Tuning a minibinder against A-type ATP synthase subunit F

The target is subunit F of the A-type ATP synthase from an unclassified Candidatus Micrarchaeota: MEKIIVIGDKQTALGFGVAGVKDSFEAKNNDAEELTAQVLAREDAGILVVTTEVMDSLSLKTRKTLQESSKPVVIVIPSTRESVGKGDDIAAMVKKAIGIELK

The starting binder has 76 residues in three helices: MSEEEIIKEEFEDAFYAALQIIIQAKKNNKRVFDILKERAEDGILDFAEKIKKEYGVDLSDLAKPYIKIFEKVFNQ

The two are predicted to dock like this:
Amino acid sequence: MEKIIVIGDKQTALGFGVAGVKDSFEAKNNDAEELTAQVLAREDAGILVVTTEVMDSLSLKTRKTLQESSKPVVIVIPSTRESVGKGDDIAAMVKKAIGIELK
Amino acid sequence: MSEEEIIKEEFEDAFYAALQIIIQAKKNNKRVFDILKERAEDGILDFAEKIKKEYGVDLSDLAKPYIKIFEKVFNQ
């Protein structure tokens, strides 16, 4: 089965890891180009998820390559906004974010 | 703040990040959402096991309610 791979900021990589994506990588400093190149070289890469910020940090050539790629299929998402996860307000946060009542 | 309390806060922060990712995928990317729906319960359990192994902090009771929250988000 082909894999999903994530390149993003620390919190995005952590969140995908918790959500079951084991190939979740934090792009630090100037390593976004190398991480992207490694994913494009993988035979098992079916889906690549990148954050907007990581995509914007890439060279124009690399961005065009990702935009045109059919394997992996490239999906761009905004980075996560970590505000809090402290205790009992999780239900309120989900309700605020997406309008779902968790009780 | 004790080491255990720090780790529990980091777990809840990670869970919140995962929720935001799942919610964003539900709105904007059905393929990613479907993949996460299949994997997330095992993912949170694996994460809790890694924390227990590395730091000796048992997150089992904490993880159960978050799995139920994932189910509600995935099924609405």

The site has two main parts. One is the target helix from Lys10 to Ala19, with the Gly20 loop and the strand residues Ile4 and Ile47 nearby. The other runs from target Thr80 through a largely hydrophobic helix, including Ile90 to Ile98, to a tail ending in Leu102 and Lys103.

All structures and binding outcomes here are computational estimates, and none has been measured. Each mutant is built on and compared with the best design so far, which I call the template. Residues belong to the binder unless marked as the target's.

With Tyr16Met + Leu36Val applied, predicted binding is reduced. In the template, Tyr16 rests against target Met93 and Leu36 against target Phe16. Both replacements are smaller and may leave gaps, but the mutant cannot be placed reliably enough to check.

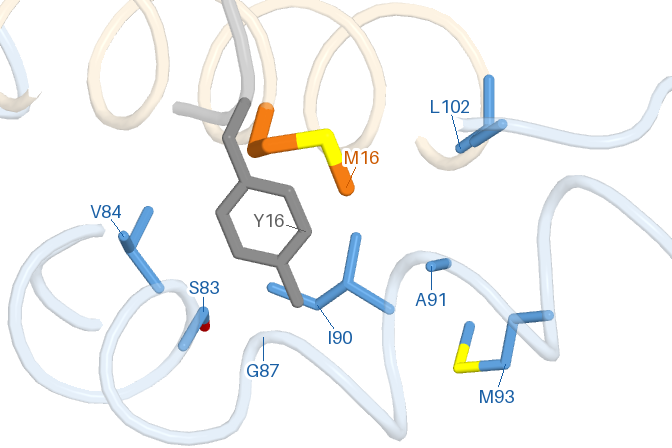
Tyr16Met near target Ile90, Ala91 and Met93, with the old side chain gray, the new one orange and target residues blue. Only one of the repeated predictions is pictured each time, with dashes for its possible hydrogen bonds; only those that persist from model to model count as bonds in the text.

The modelled grip of Glu9Ser + Arg39Phe + Val73Tyr loosens sharply, and no dependable binding mode emerges. Glu9 has no lasting contact to lose, while Arg39 lies against target Gly20 and Val73 against target Ile98. The new rings may fit those spots poorly.

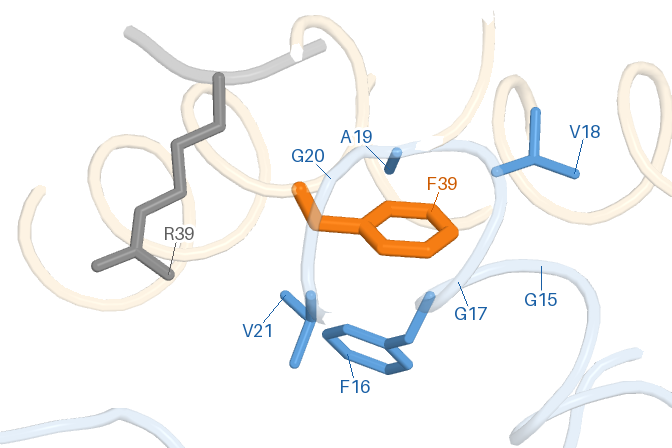
Arg39Phe, overlaid on the template's pose, near target Ala19, Gly20 and Val21.

Next comes Tyr16Ile + Gln20Leu + Lys37Arg, and the predicted outcome is a large improvement. The binder shifts, and position 16 trades target Met93 for target Ile90, Ala91, Leu102 and Lys103. Where Gln20 only grazes target Thr80 and Arg81, Leu20 nestles among target Thr80, Ile90, Met93 and Val94. Position 37 stays off the interface, so the likely explanation is that aliphatic side chains at 16 and 20 suit this greasy patch. Glu10 and Asp13 also gain salt bridges to target Lys10 and Lys103 respectively, while the third helix gives up some packing. This mutant becomes the template.

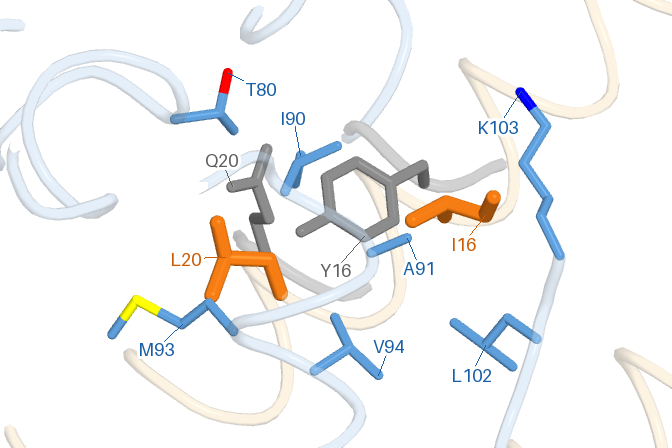
Tyr16Ile + Gln20Leu among target Thr80, Ile90, Met93, Val94 and Leu102.

With Ala14Val + Arg39Asn + Phe47Tyr, binding is expected to be much weaker. The original residues sit around target Leu14, Val18 and Gly20. The mutant has no trustworthy placement, so the contacts cannot tell us which change is responsible.

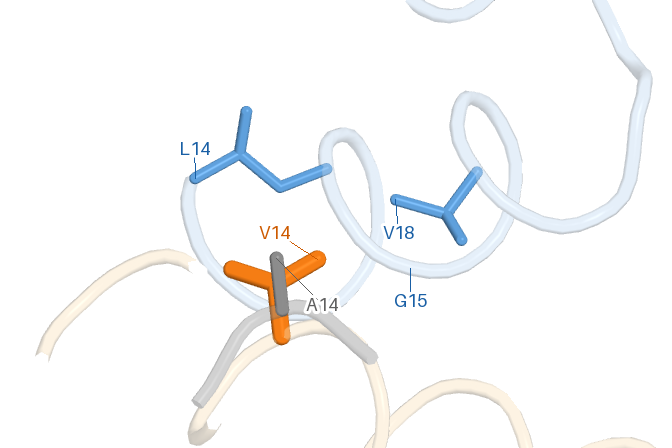
Ala14Val, overlaid on the template's pose, beside target Leu14, Gly15 and Val18.

The computed hold of Arg39Asn + Ile69Val + Phe70Tyr weakens greatly. Asn39 keeps the contact with target Gly20, position 69 moves from target Ile100 to Ile98, and Tyr70 merely brushes target Val18 and Ala19. Meanwhile Glu12, Asp13 and Ile16 lose contacts with the target's tail, which may account for some of the drop.

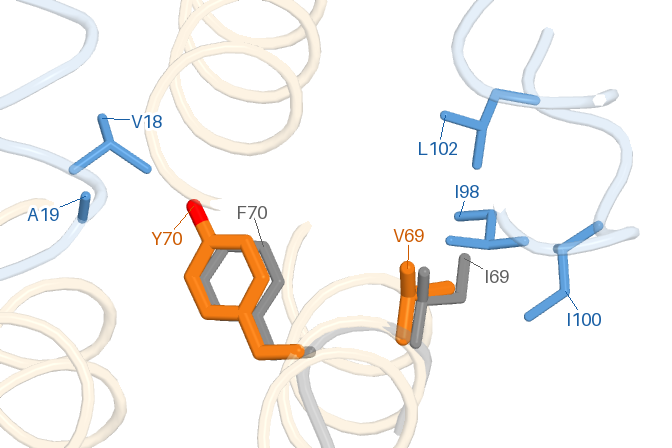
Ile69Val + Phe70Tyr near target Val18, Ala19, Ile98 and Ile100.

The changes Ile16Val + Leu20Ile + Ile21Trp bring a steep predicted decline, with no convincing docked structure. Ile21 normally fits against target Thr12, Gly15, Phe16 and Thr80, where tryptophan may be too bulky. Reshaping 16 and 20 could also spoil their fit around target Ile90.

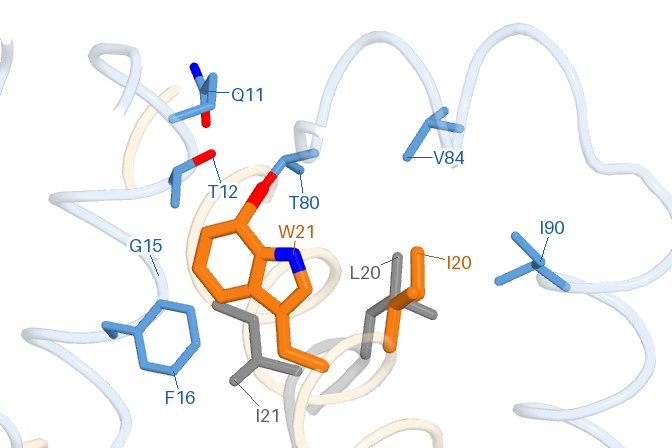
Ile21Trp + Leu20Ile near target Gly15, Phe16, Thr80 and Ile90.

With Ile35His + Arg39Asn applied, predicted binding is enhanced. His35 still leans on target Ile4 and adds a hydrogen bond to the backbone of target Gly20, which an isoleucine side chain cannot make. Asn39 lies against that glycine as the arginine does. Elsewhere, Gln24 gains a hydrogen bond to target Ser83 and Arg31 a salt bridge to target Glu2, though Ile21 and Leu36 lose some packing. Satisfying the loop backbone plausibly helps, but the credit belongs to the pair, and both changes enter the template.

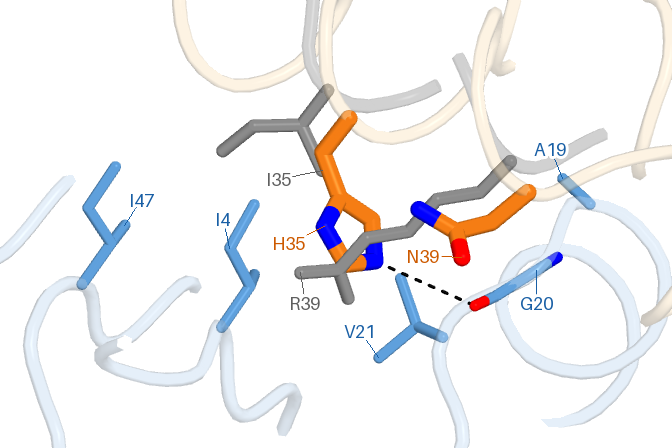
Ile35His + Arg39Asn around target Ile4, Gly20 and Val21.

The modelled grip of Arg31Lys + Val73Ile + Gln76Arg slackens badly. Lys31 keeps the positive charge but loses the bridge to target Glu2 and most of the contact with target Ile47, perhaps for lack of arginine's reach. Ile73 still meets target Ile98, and Arg76 finds no stable partner. Asp13 and Ile16 also lose contacts with the target's tail.

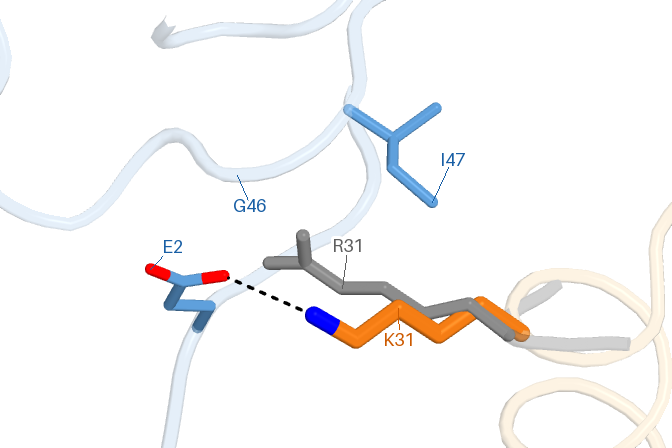
Arg31Lys beside target Glu2, Gly46 and Ile47.

For Ala14Val + Ala17Thr, the computed outcome is a decline. Locally it looks attractive: Val14 keeps target Leu14 and adds target Val18, while Thr17 turns a simple contact with target Gln11 into a hydrogen bond. However, Asp13, Ile16 and Leu19 lose contacts with the target's tail, a cost that may outweigh those gains.

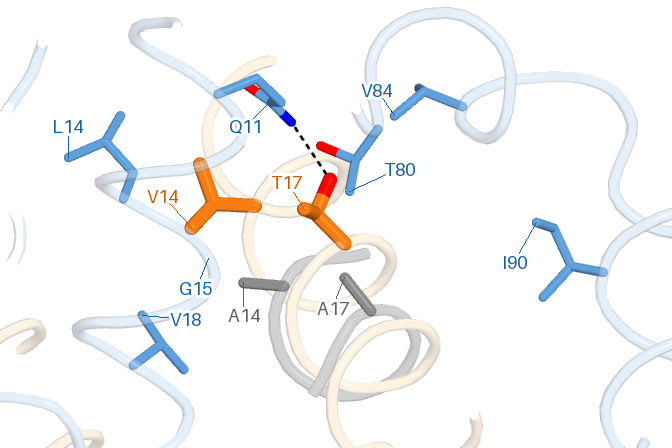
Ala17Thr + Ala14Val facing target Gln11, Leu14, Gly15 and Val18.

With Ile23Arg + Asp42Glu, expected binding is greatly reduced. Both new residues form salt bridges, Arg23 with target Asp89 and Glu42 with target Lys22. But position 23 abandons target Ala97 and Ile98, and the Asp13 bridge breaks. Exposed charge pairs compete with water and probably repay little of the lost hydrophobic burial.

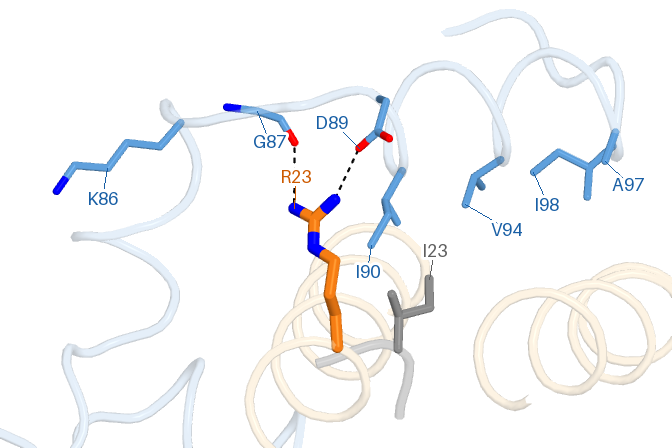
Ile23Arg with target Asp89, Ile90, Ala97 and Ile98.

The predicted hold of Glu10Trp + Ala40Leu + Phe47Trp is far looser. Trp10 exchanges the salt bridge to target Lys10 for a glancing touch on target Leu14. Trp47 keeps target Val18 but loses target Leu14, and Leu40 stays on target Ala19. The extra bulk seems to buy nothing locally, and contacts with the target's tail suffer again.

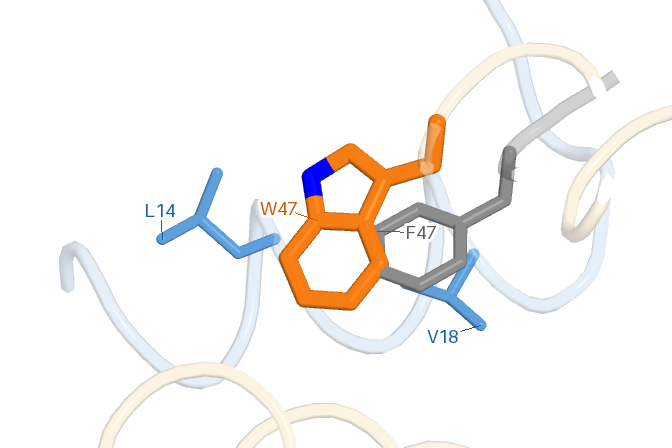
Phe47Trp beside target Leu14 and Val18.

Ala18Phe + Ile23Tyr gives a large predicted decline and no reliable pose. Ala18 sits close against target Gly15, Val18 and Ala19, where there is probably no room for a ring. Tyr23 may also be a poor substitute for isoleucine against target Ala97 and Ile98.

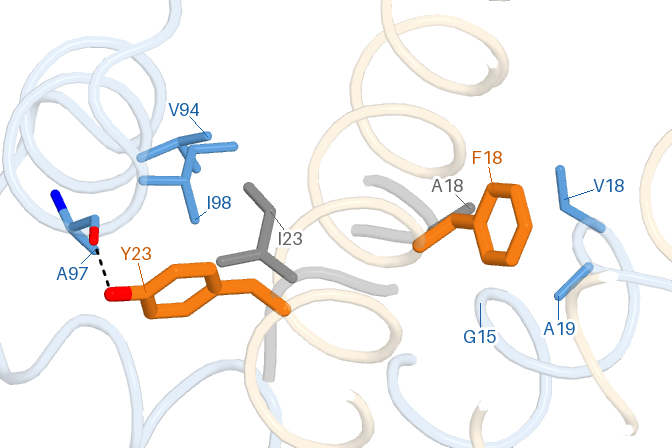
Ile23Tyr + Ala18Phe near target Gly15, Ala19, Ala97 and Ile98.

With Glu12Leu + Ala14Val + Asn28Val applied, computed binding is roughly maintained, and the template stays. Val14 again adds target Val18, Val28 skims target Ile75 and Ile77, and position 12 mostly lets go of target Lys103. So valine at 14 is tolerable in this combination. The Asp13 bridge disappears here too, which warns against blaming other declines on that loss alone.

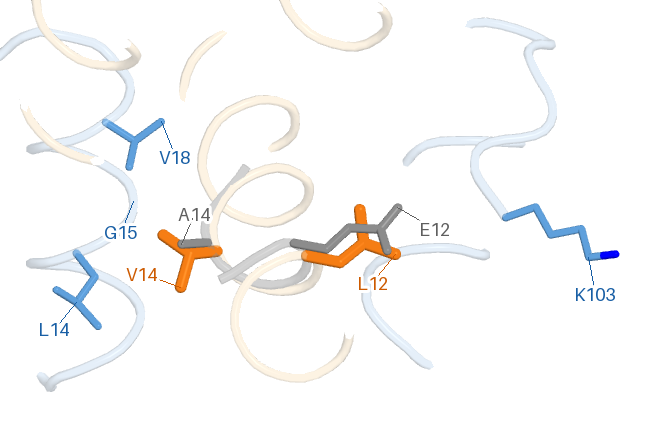
Ala14Val + Glu12Leu with target Leu14, Val18 and Lys103.

The modelled grip of Ala18Val + Gly43Asp loosens severely, leaving the binder's placement uncertain. Both original residues are tiny and lie near target Val18, although Gly43 makes only faint contact. Larger side chains may block this close approach, but either change could be the cause.

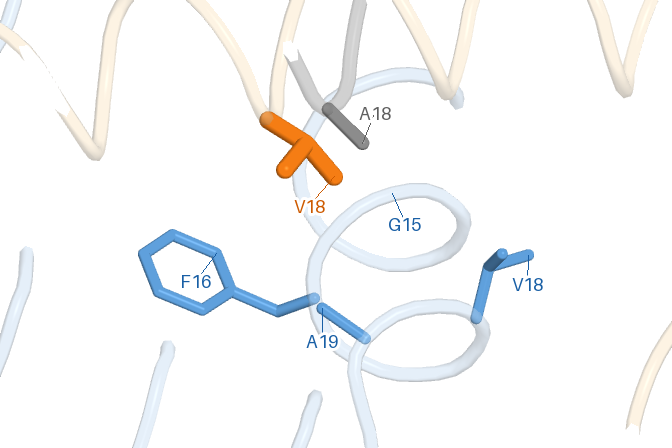
Ala18Val against target Gly15, Phe16, Val18 and Ala19.

The next mutant is Ala14Leu + Val32Met, and the predicted result is a large decline. Leu14 spreads from target Leu14 onto target Gln11 and Gly15, while Met32 reaches target Ile47 as well as Ile4. Yet Ile16 loses target Ala91 and Leu102, and the Asp13 bridge goes. Added bulk on one part of the site may unseat the other.

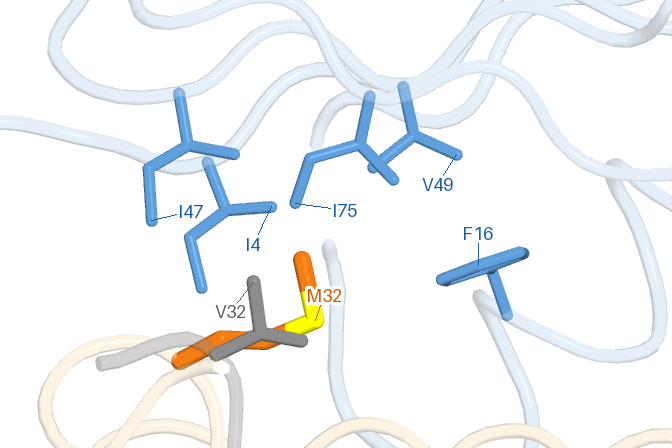
Val32Met among target Ile4, Phe16, Ile47 and Ile75.

With Leu20Met + Ile21Thr, predicted binding falls a long way. Met20 meets target Val84 instead of the cluster of target Thr80, Ile90, Met93 and Val94. Thr21 keeps target Gly15 and Phe16 but loses target Thr80. Methionine is hydrophobic too, so shape probably matters here as well as greasiness.

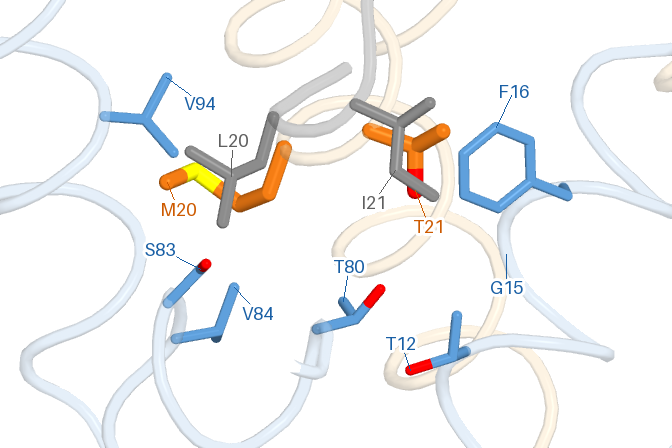
Leu20Met + Ile21Thr near target Phe16, Thr80, Val84 and Val94.

The computed hold of Ala17Asp + Leu20Gln is much weaker. Asp17 hydrogen-bonds to target Gln11, but Gln20 retains only target Ile90 from the leucine's cluster, picking up target Val84, and Ile16 slips off target Ile90 and Ala91. Polar groups likely pay a price for shedding water beside this patch.

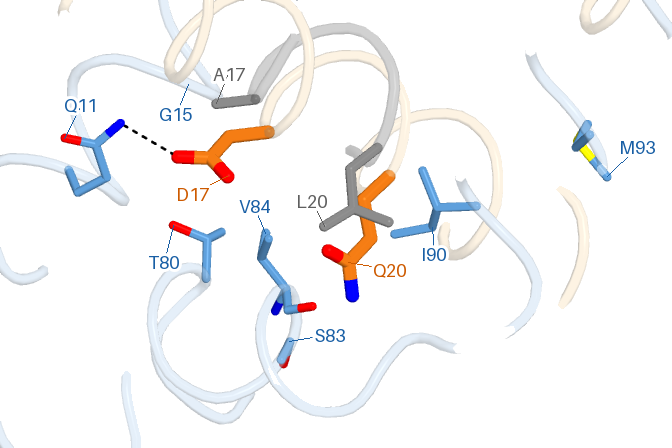
Leu20Gln + Ala17Asp near target Gln11, Thr80, Val84 and Ile90.

For Phe47Tyr + Phe70Tyr, the predicted outcome is an improvement. Phe70 has no persistent contact, whereas the Tyr70 hydroxyl can reach the backbone of target Val18 and forms a hydrogen bond. Tyr47 gives up target Leu14 but stays on target Val18, where Ile44 now joins it. Each tyrosine appears earlier in a much poorer mutant, with Tyr70 lacking this bond, so context seems to matter. The pair is carried into the template.

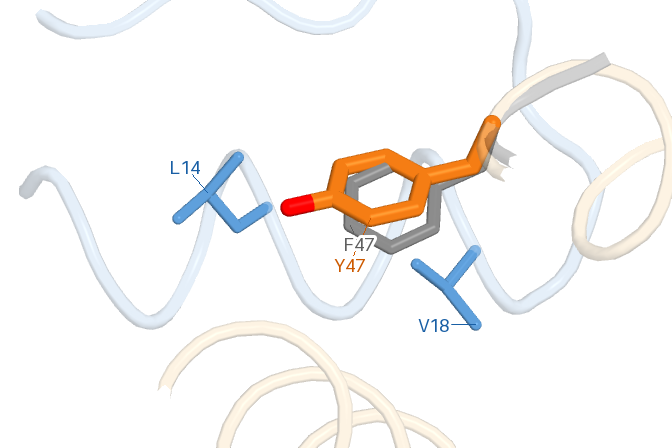
Phe47Tyr beside target Leu14 and Val18.

With Ala17Thr + Ile23Arg applied, expected binding is reduced. Thr17 again bonds to target Gln11, and Arg23 again pairs with target Asp89, leaving target Val94, Ala97 and Ile98. Asp13 and Ile16 lose contacts too. Once more, new polar bonds do not appear to cover the lost packing.

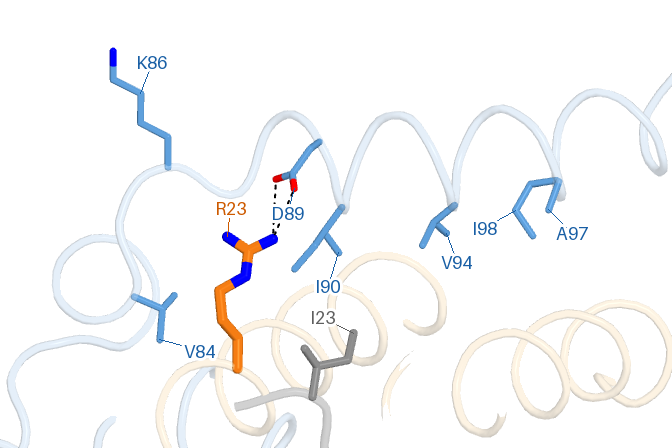
Ile23Arg with target Asp89, Val94, Ala97 and Ile98.

The best design overall carries Tyr16Ile + Gln20Leu + Ile35His + Lys37Arg + Arg39Asn + Phe47Tyr + Phe70Tyr. Its interface is modelled with confidence, and it is predicted to bind far better than the starting binder.

Its sequence is: MSEEEIIKEEFEDAFIAALLIIIQAKKNNKRVFDHLRENAEDGILDYAEKIKKEYGVDLSDLAKPYIKIYEKVFNQ

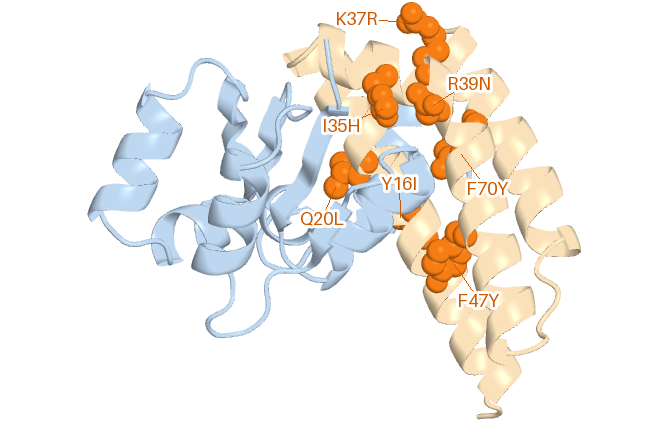
The final complex, with the target pale blue, the binder pale orange and side chains that differ from the start as orange spheres.

What the predictions favor is an aliphatic face on the first helix: Ile16, Leu19, Leu20 and Ile23 against the target's stretch from Ile90 to Leu102, and Ile21 against target Phe16 and Thr80. Ile69 and Val73 extend that cover to target Ile100 and Ile98. Acidic residues fit at the rim, where Glu10 and Asp13 meet target Lys10 and Lys103.

Around the target's Gly15 to Gly20 segment, the predictions favor keeping Ala18 and Gly43 small, an aromatic ring at 47, and hydrogen bonds to the target backbone from His35, Tyr70 and the main chain of Ile44. Since the changes come in groups, these preferences are inferences. They argue against crowding that segment, reshaping Leu20 or Ile21, putting polar side chains at 17, 20 or 23, and trading buried hydrophobic contact for a new salt bridge.